User: How does this 63-residue minibinder sit on its target, a putative amidase domain-containing protein from Bacillota?

Target: MRFLNEYDRESAVDYARTWALYRNPKYKDYDPWGGDCTNYISQCIHAGDIPFDHEGKDIMHQWYWYSDFSRTPTWTSADAFGRYVLNNNKYKTENYGIYAVLADYDELEKGDLVQLIYQGSAYHTMIISEVILDDRNYLLDYLICQHTDDLIDFPLSEKEGERRYIKILGYYK

Starting design: MEDPEFEKAMERRKKAFEEFKKRFAEILEKIAKNGLEDPEDIEELIHLLNMGQNYLDNMGYPG

Computed backbone of the complex, before any changes:
């Protein structure tokens, strides 16, 4: 029997804020190669106690980064990442790794994700660092962290474009 | 309307691919002249092959 293991949202967001304006030298900087946004978000999720996933049938269904020479497209590319995390939801008992679902705007928490979409394909990934409520505890906004361009605790309401929201529920191993 | 975030992302990918083509041509010329013996050349070639694999599947651009 497989259990859904916990995503440590506080650790993920702590990592996000620590590295939002820097590049962790443990990893490669992909700014010169198309952008670093998903590589950074993968690091945040991994810092949230979600391990590498080697169990998928090929590199489009796995998720890891040991070096630039041994890593998956799902770790570094917004489109590949989005398809990986949402596809695991389809085959819960047979899939490994991150378990996530599409969410409505008002369902997000710290450590959840926003992707920018163009004509059905994701091209940018960012992480929720804070939920902003008004005086009556109604949702007012979210803050996000991202790379390429680098933003720390930036209002999601000031980002433009079509987006989708991804709630990370945990992971399977 | 236009999507300026998308256009910026695509411009980054275009620039990355032009740089990739330039460096790939350069390493091939260096190998043709000197052989594949310098460890730094070997590392450069491996890196470029990995990036090329990303670009070939159209969904693998870093970003």
């Amino acid at each position: 029997m497989r259990f859904l293991n916990e995503y440590d949202r506080e650790s993920a967001v702590d990592y996000a804020r620590t590295w939002a304006l820097y590049r962790n030298p443990k990893y490669k900087d992909y700014d010169p190669w198309g952008g670093d946004c998903t590589n950074y978000i993968s690091q945040c999720i991994h810092a949230g106690d979600i391990p590498f996933d080697h169990e998928g049938k090929d590199i489009m269904h796995q998720w890891y980064w040991y070096s630039d020479f041994s890593r998956t497209p799902t770790w570094t590319s917004a489109d590949a990442f989005g398809r990986y995390v949402l596809n695991n939801n389809k085959y819960k008992t047979e899939n490994y790794g991150i378990y996530a679902v599409l969410a409505d705007y008002d369902e997000l928490e710290k450590g959840d994700l926003v992707q920018l979409i163009y004509q059905g394909s994701a091209y940018h990934t960012m992480i929720i660092s804070e939920v902003i409520l008004d005086d009556r505890n109604y949702l007012l906004d979210y803050l996000i962290c991202q790379h390429t361009d680098d933003l720390i605790d930036f209002p999601l309401s000031e980002k433009e474009g079509e987006r989708r929201y991804i709630k990370i529920l945990g992971y399977y191993k | 309307m236009e999507d300026p975030e998308f256009e910026k992302a695509m411009e980054r990918r275009k620039k990355a691919f032009e740089e990739f083509k330039k460096r790939f041509a350069e390493i091939l010329e260096k190998i043709a002249k000197n052989g594949l013996e310098d460890p730094e050349d070997i590392e450069e070639l491996i890196h470029l092959l990995n990036m090329g694999q990303n670009y070939l599947d159209n969904m693998g651009y870093p970003g």

Model: The structures are computed rather than measured, so every effect on binding is a prediction. On the binder's first helix, E5, F6 and A9 lie against target Y123, K8 and R12 form salt bridges with target D149, and A16, F20 and R23 meet target W33. The second helix also touches W33, along with target D68, F69 and R71. The binder ends in a loop whose G63 hydrogen-bonds to the target's backbone.

User: What does Y61→R do in that loop?

Model: Predicted binding is essentially unchanged. Tyrosine only grazes target W33, T76 and S77, whereas arginine pairs its charge with target D79 and rests against S121. The new salt bridge brings no clear advantage, so the start remains the working design.

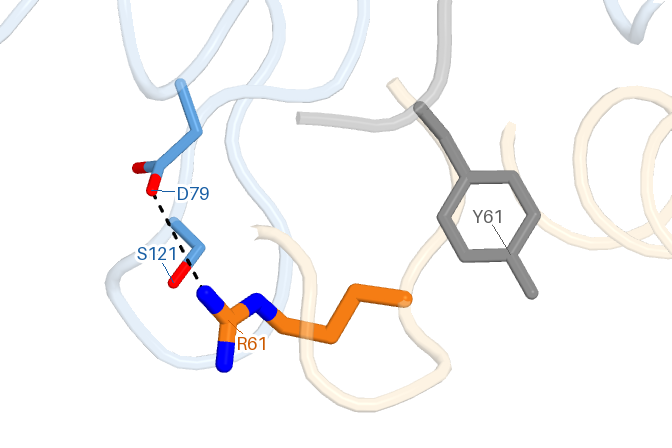
Y61→R beside target D79 and S121, with the old side chain gray, the new one orange and target residues blue. Here and below, any dashes link polar atoms that lie close in one sampled model; only those that persist from model to model count as bonds in the text.

User: And N50→Q, on the second helix?

Model: It performs about equally in silico and is not kept. Asparagine hydrogen-bonds to the backbone of target D68 and touches F69. The longer glutamine loses that bond but lies against both residues, perhaps an even trade.

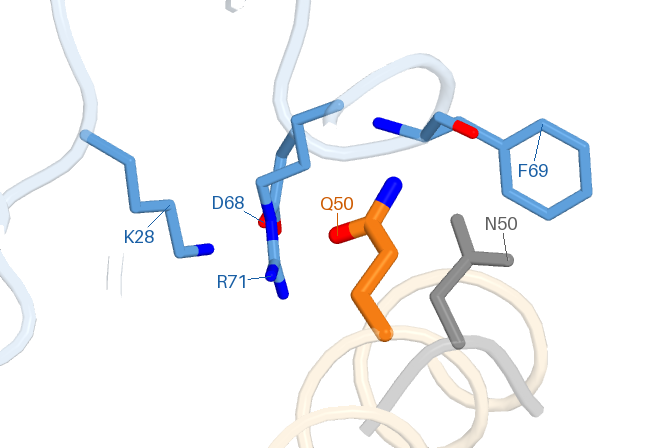
N50→Q near target K28, D68, F69 and R71.

User: What about D3→Y + R13→W?

Model: This pair is expected to help and becomes the working design. In the binder's opening loop, position 3 still meets target Y118, now with an aromatic ring that may suit it better. On the first helix, tryptophan only brushes target G34, where arginine sat closely. Elsewhere, binder H47 gains packing with target D68, and binder Q53 with target P73. Neither mutation can be credited alone.

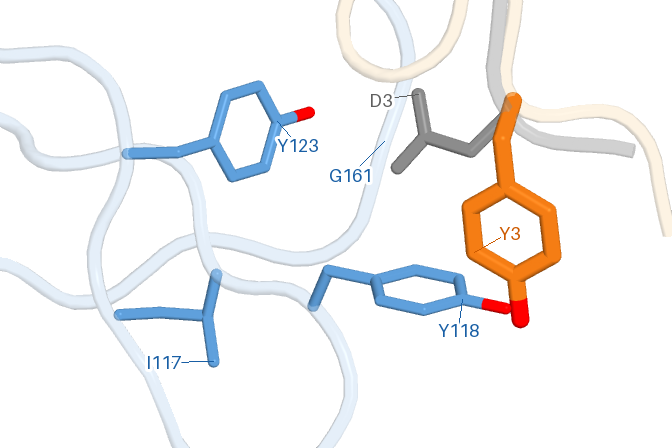
D3→Y near target I117, Y118, Y123 and G161.

User: How does R23→M fare on the first helix?

Model: It underperforms in silico and is dropped. Both side chains touch target W33, but binder H47 loses its packing against target W33 and D68, even as other contacts form. The cost may therefore be indirect.

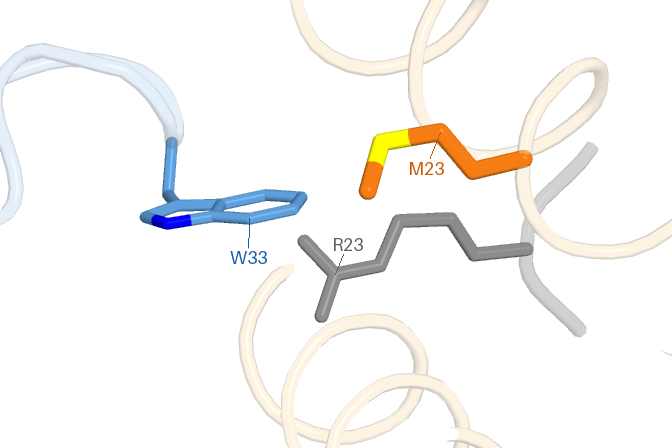
R23→M beside target W33.

User: What happens with Y55→I, on the second helix?

Model: Predicted binding is reduced, so tyrosine stays. It hydrogen-bonds to the backbone of target W33, while isoleucine merely rests against that residue. The binder also shifts, and its N50 loses the bond to target D68. Tyrosine's particular shape and reach may help seat this helix.

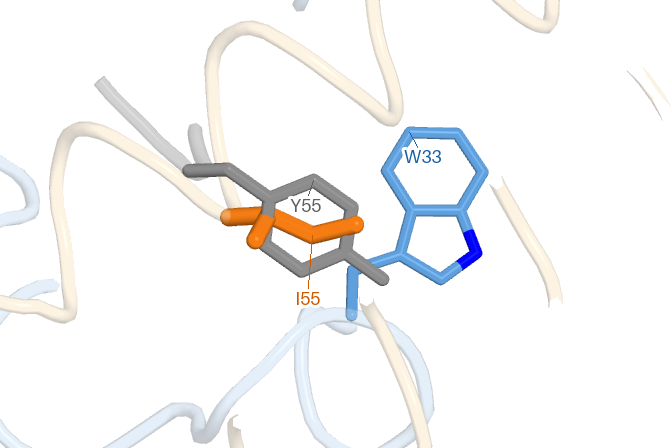
Y55→I beside target W33.

User: And F6→W + H47→Q, one on each helix?

Model: The model sees little difference, and the working design stands. Tryptophan preserves phenylalanine's contacts with target Y118 and Y123. Glutamine keeps histidine's contact with target W33 but gives up those with D68. The mutations could each be neutral, or could offset one another.

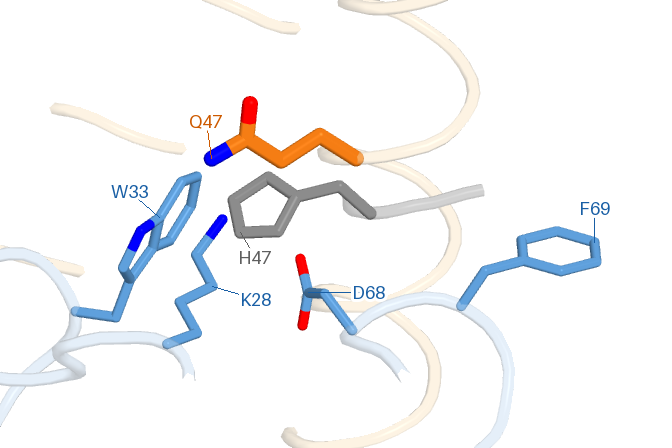
H47→Q among target K28, W33, D68 and F69.

User: What comes of R12→K + I46→L?

Model: Together they are expected to hurt, and neither is kept. Lysine retains the salt bridge to target D149 but loses arginine's contact with T148. On the second helix, leucine meets target F69 as isoleucine does. Arginine's broad, flat end may offer more than charge, though this step cannot separate the mutations.

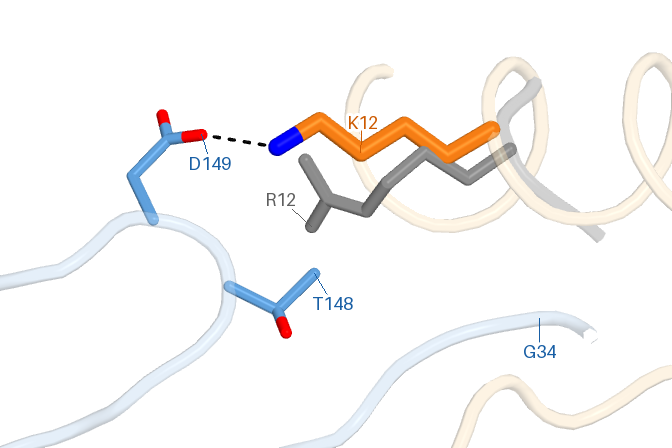
R12→K near target G34, T148 and D149.

User: What about R12→G alone?

Model: Predicted binding is sharply reduced, so arginine stays. The binder cannot be placed reliably, leaving no new contacts to interpret. Glycine has no side chain to reach target T148 or D149, and its flexibility may also weaken the helix.

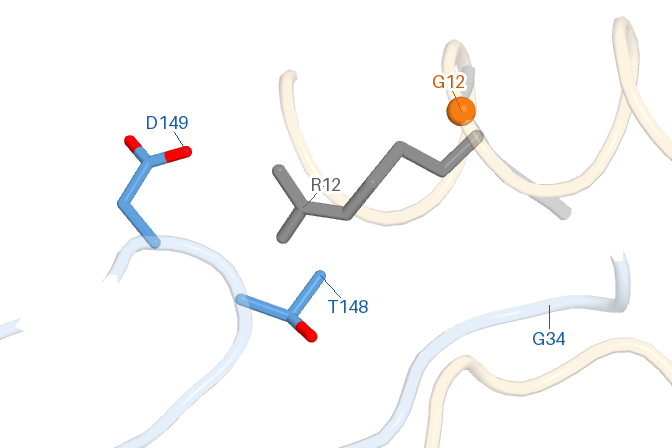
R12→G with target G34, T148 and D149.

User: And R12→Q + P62→V?

Model: This variant is far less likely to bind, by the model, and is set aside. Its position on the target is uncertain. Neutral glutamine cannot form arginine's salt bridge with target D149. Binder P62 has no consistent target contact in the working design, but its rigid ring may shape the terminal loop, so either mutation could contribute.

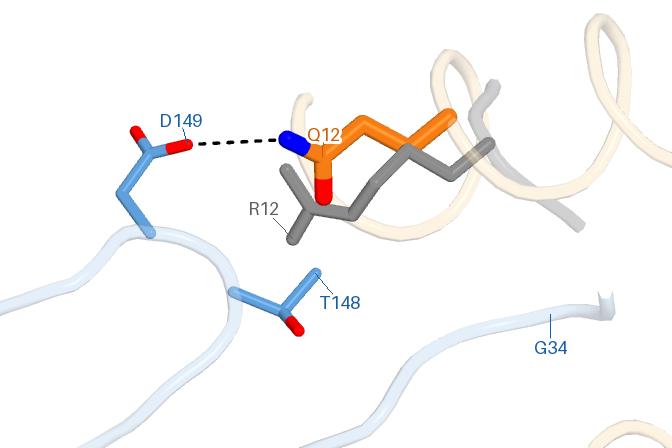
R12→Q alongside target G34, T148 and D149.

User: How does F20→Y + N50→D compare?

Model: It underperforms in silico and is not carried forward. No dependable arrangement emerges, so explanations are tentative. Binder F20 only skims target W33 in the working design, and tyrosine adds a hydroxyl there. Aspartate cannot donate asparagine's hydrogen bond to the backbone of target D68, and may be repelled by that residue's charge.

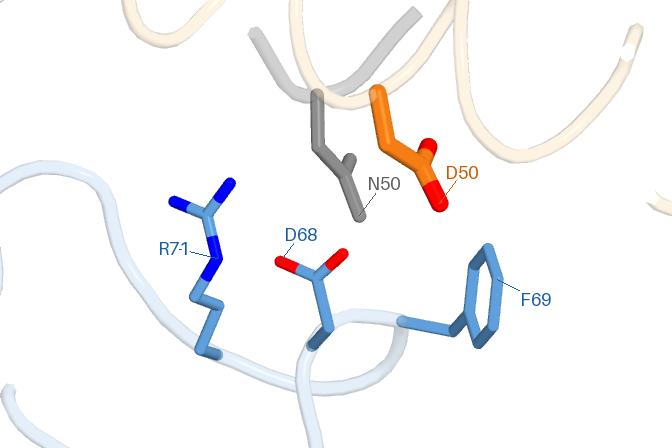
N50→D near target D68, F69 and R71.

User: What does E2→D do in the opening loop?

Model: It leaves predicted binding about level, and E2 is retained. Neither side chain engages the target consistently, so shortening it while keeping its charge probably matters little.

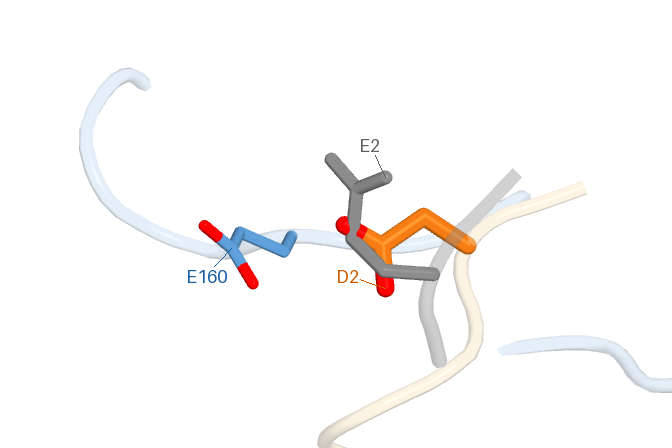
E2→D with target E160.

User: And N54→G, on the second helix?

Model: That mutation is expected to hurt and is discarded. Asparagine hydrogen-bonds to target R71 and T76, whereas glycine makes no lasting contact. Emptying the site probably removes useful interactions and may loosen the helix.

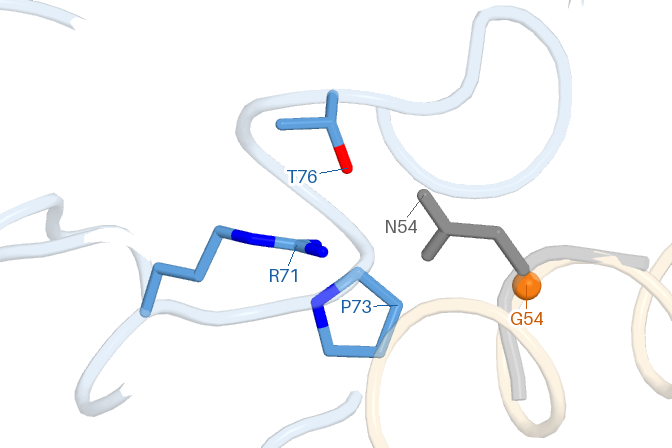
N54→G near target R71, P73 and T76.

User: What about F6→Y?

Model: Predicted binding is improved, and Y6 joins the working design. Both rings lie against target Y118 and Y123, although this position's backbone hydrogen bond to Y123 is absent in the new structure. The added hydroxyl has no evident partner, so the contacts do not explain the gain.

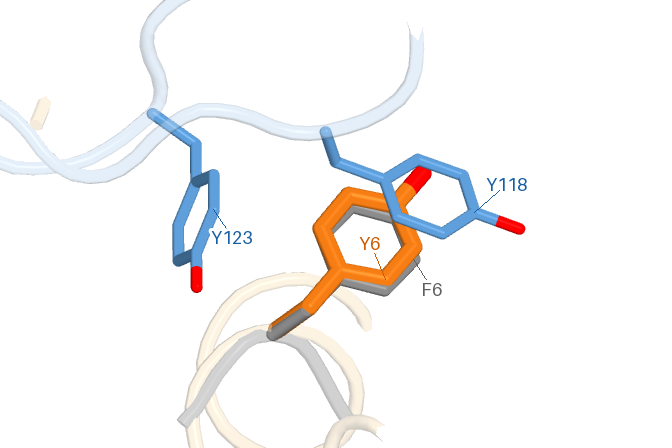
F6→Y beside target Y118 and Y123.

User: How does G63→S fare at the binder's tip?

Model: It makes the design less likely to bind, by the model, so glycine stays. Glycine's backbone hydrogen-bonds to target C37 and T38. Serine loses those bonds and only brushes the surrounding residues, suggesting that even a small side chain keeps the tip from settling in.

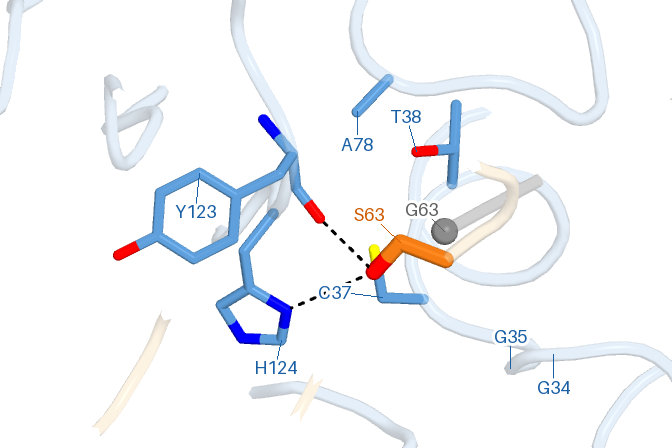
G63→S among target G34, G35, C37, T38, A78, Y123 and H124.

User: What happens with N54→F?

Model: It outperforms the working design in silico and is adopted. Asparagine's hydrogen bonds to target R71 and T76 give way to ring packing against Y30 and W33. The binder shifts, its H47 switching hydrogen-bond partners from target D68 to K28 and its W13 settling against target G34. Covering the aromatic patch plausibly more than repays the lost bonds, which glycine could not do.

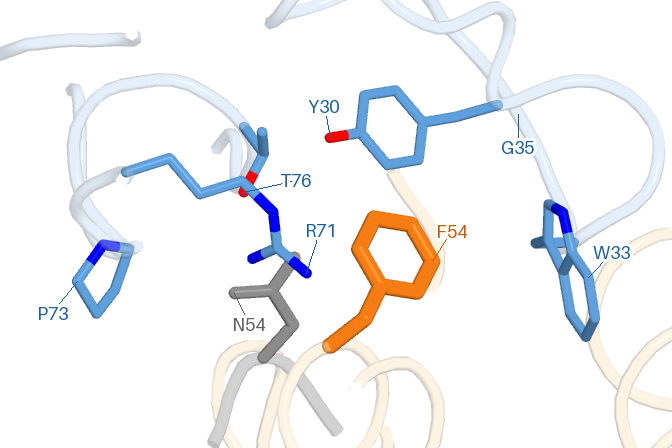
N54→F among target Y30, W33, G35, R71, P73 and T76.

User: And Y55→W next door?

Model: Predicted binding is reduced, and Y55 remains. Tryptophan, like tyrosine, lies against target W33 and hydrogen-bonds to its backbone. However, binder F20 and L48 lose contact with W33, and binder H47 loses its bond to target K28. Despite new contacts with target T76 and S77, the larger ring may crowd its neighbours.

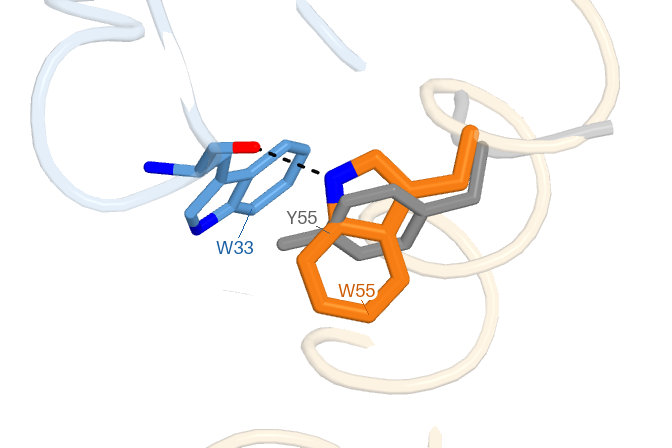
Y55→W beside target W33.

User: What does P4→L + N58→Q do?

Model: The pair is expected to hurt and is left out. On the first helix, proline grazes target E160, while leucine has no consistent partner. On the second, both amides touch target S77. Binder W13 loses its packing with target G34, and binder L48 with target W33. Those losses may matter, but cannot be assigned to either mutation.

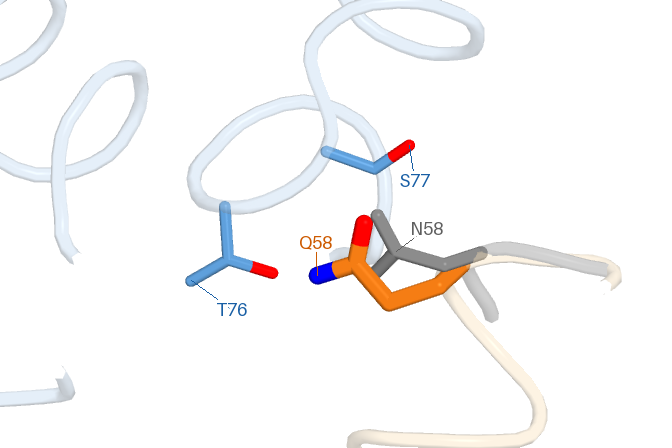
N58→Q near target T76 and S77.

User: Which design ranks highest overall?

Model: The one carrying D3→Y + F6→Y + R13→W + N54→F. It far outperforms the start in silico, and its interface is modelled with confidence.

Final design: MEYPEYEKAMERWKKAFEEFKKRFAEILEKIAKNGLEDPEDIEELIHLLNMGQFYLDNMGYPG

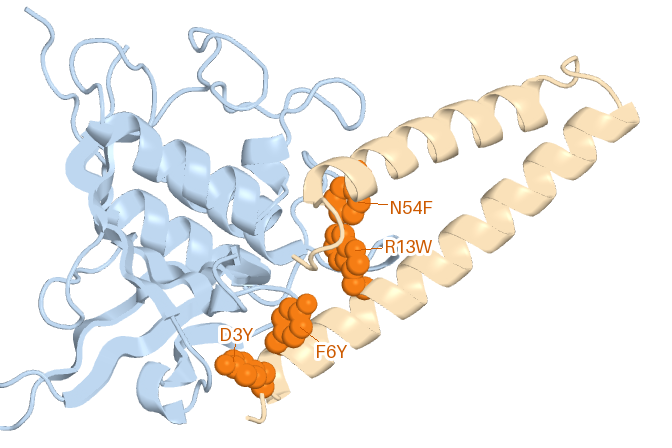
The final complex, with the target pale blue, the binder pale orange and side chains that differ from the start as orange spheres.

User: What does this target want from a binder?

Model: The predictions favor a close, largely hydrophobic fit around target W33, supplied by binder A16, F20, H47, L48, M51, F54 and Y55, with M51 and F54 also covering target Y30. They favor aromatic rings at a second patch too, where binder Y6 meets target Y118 and Y123. Binder Y3 joins in at Y118, though its predicted benefit is seen only together with W13.

Among polar contacts, they favor arginine at binder position 12, reaching target T148 and D149, a neutral amide at 50 beside target D68, and glycine at 63 for backbone hydrogen bonds. They argue against glycine at binder positions 12 or 54, methionine at 23, serine at 63, and replacing Y55 with either the smaller isoleucine or the bulkier tryptophan.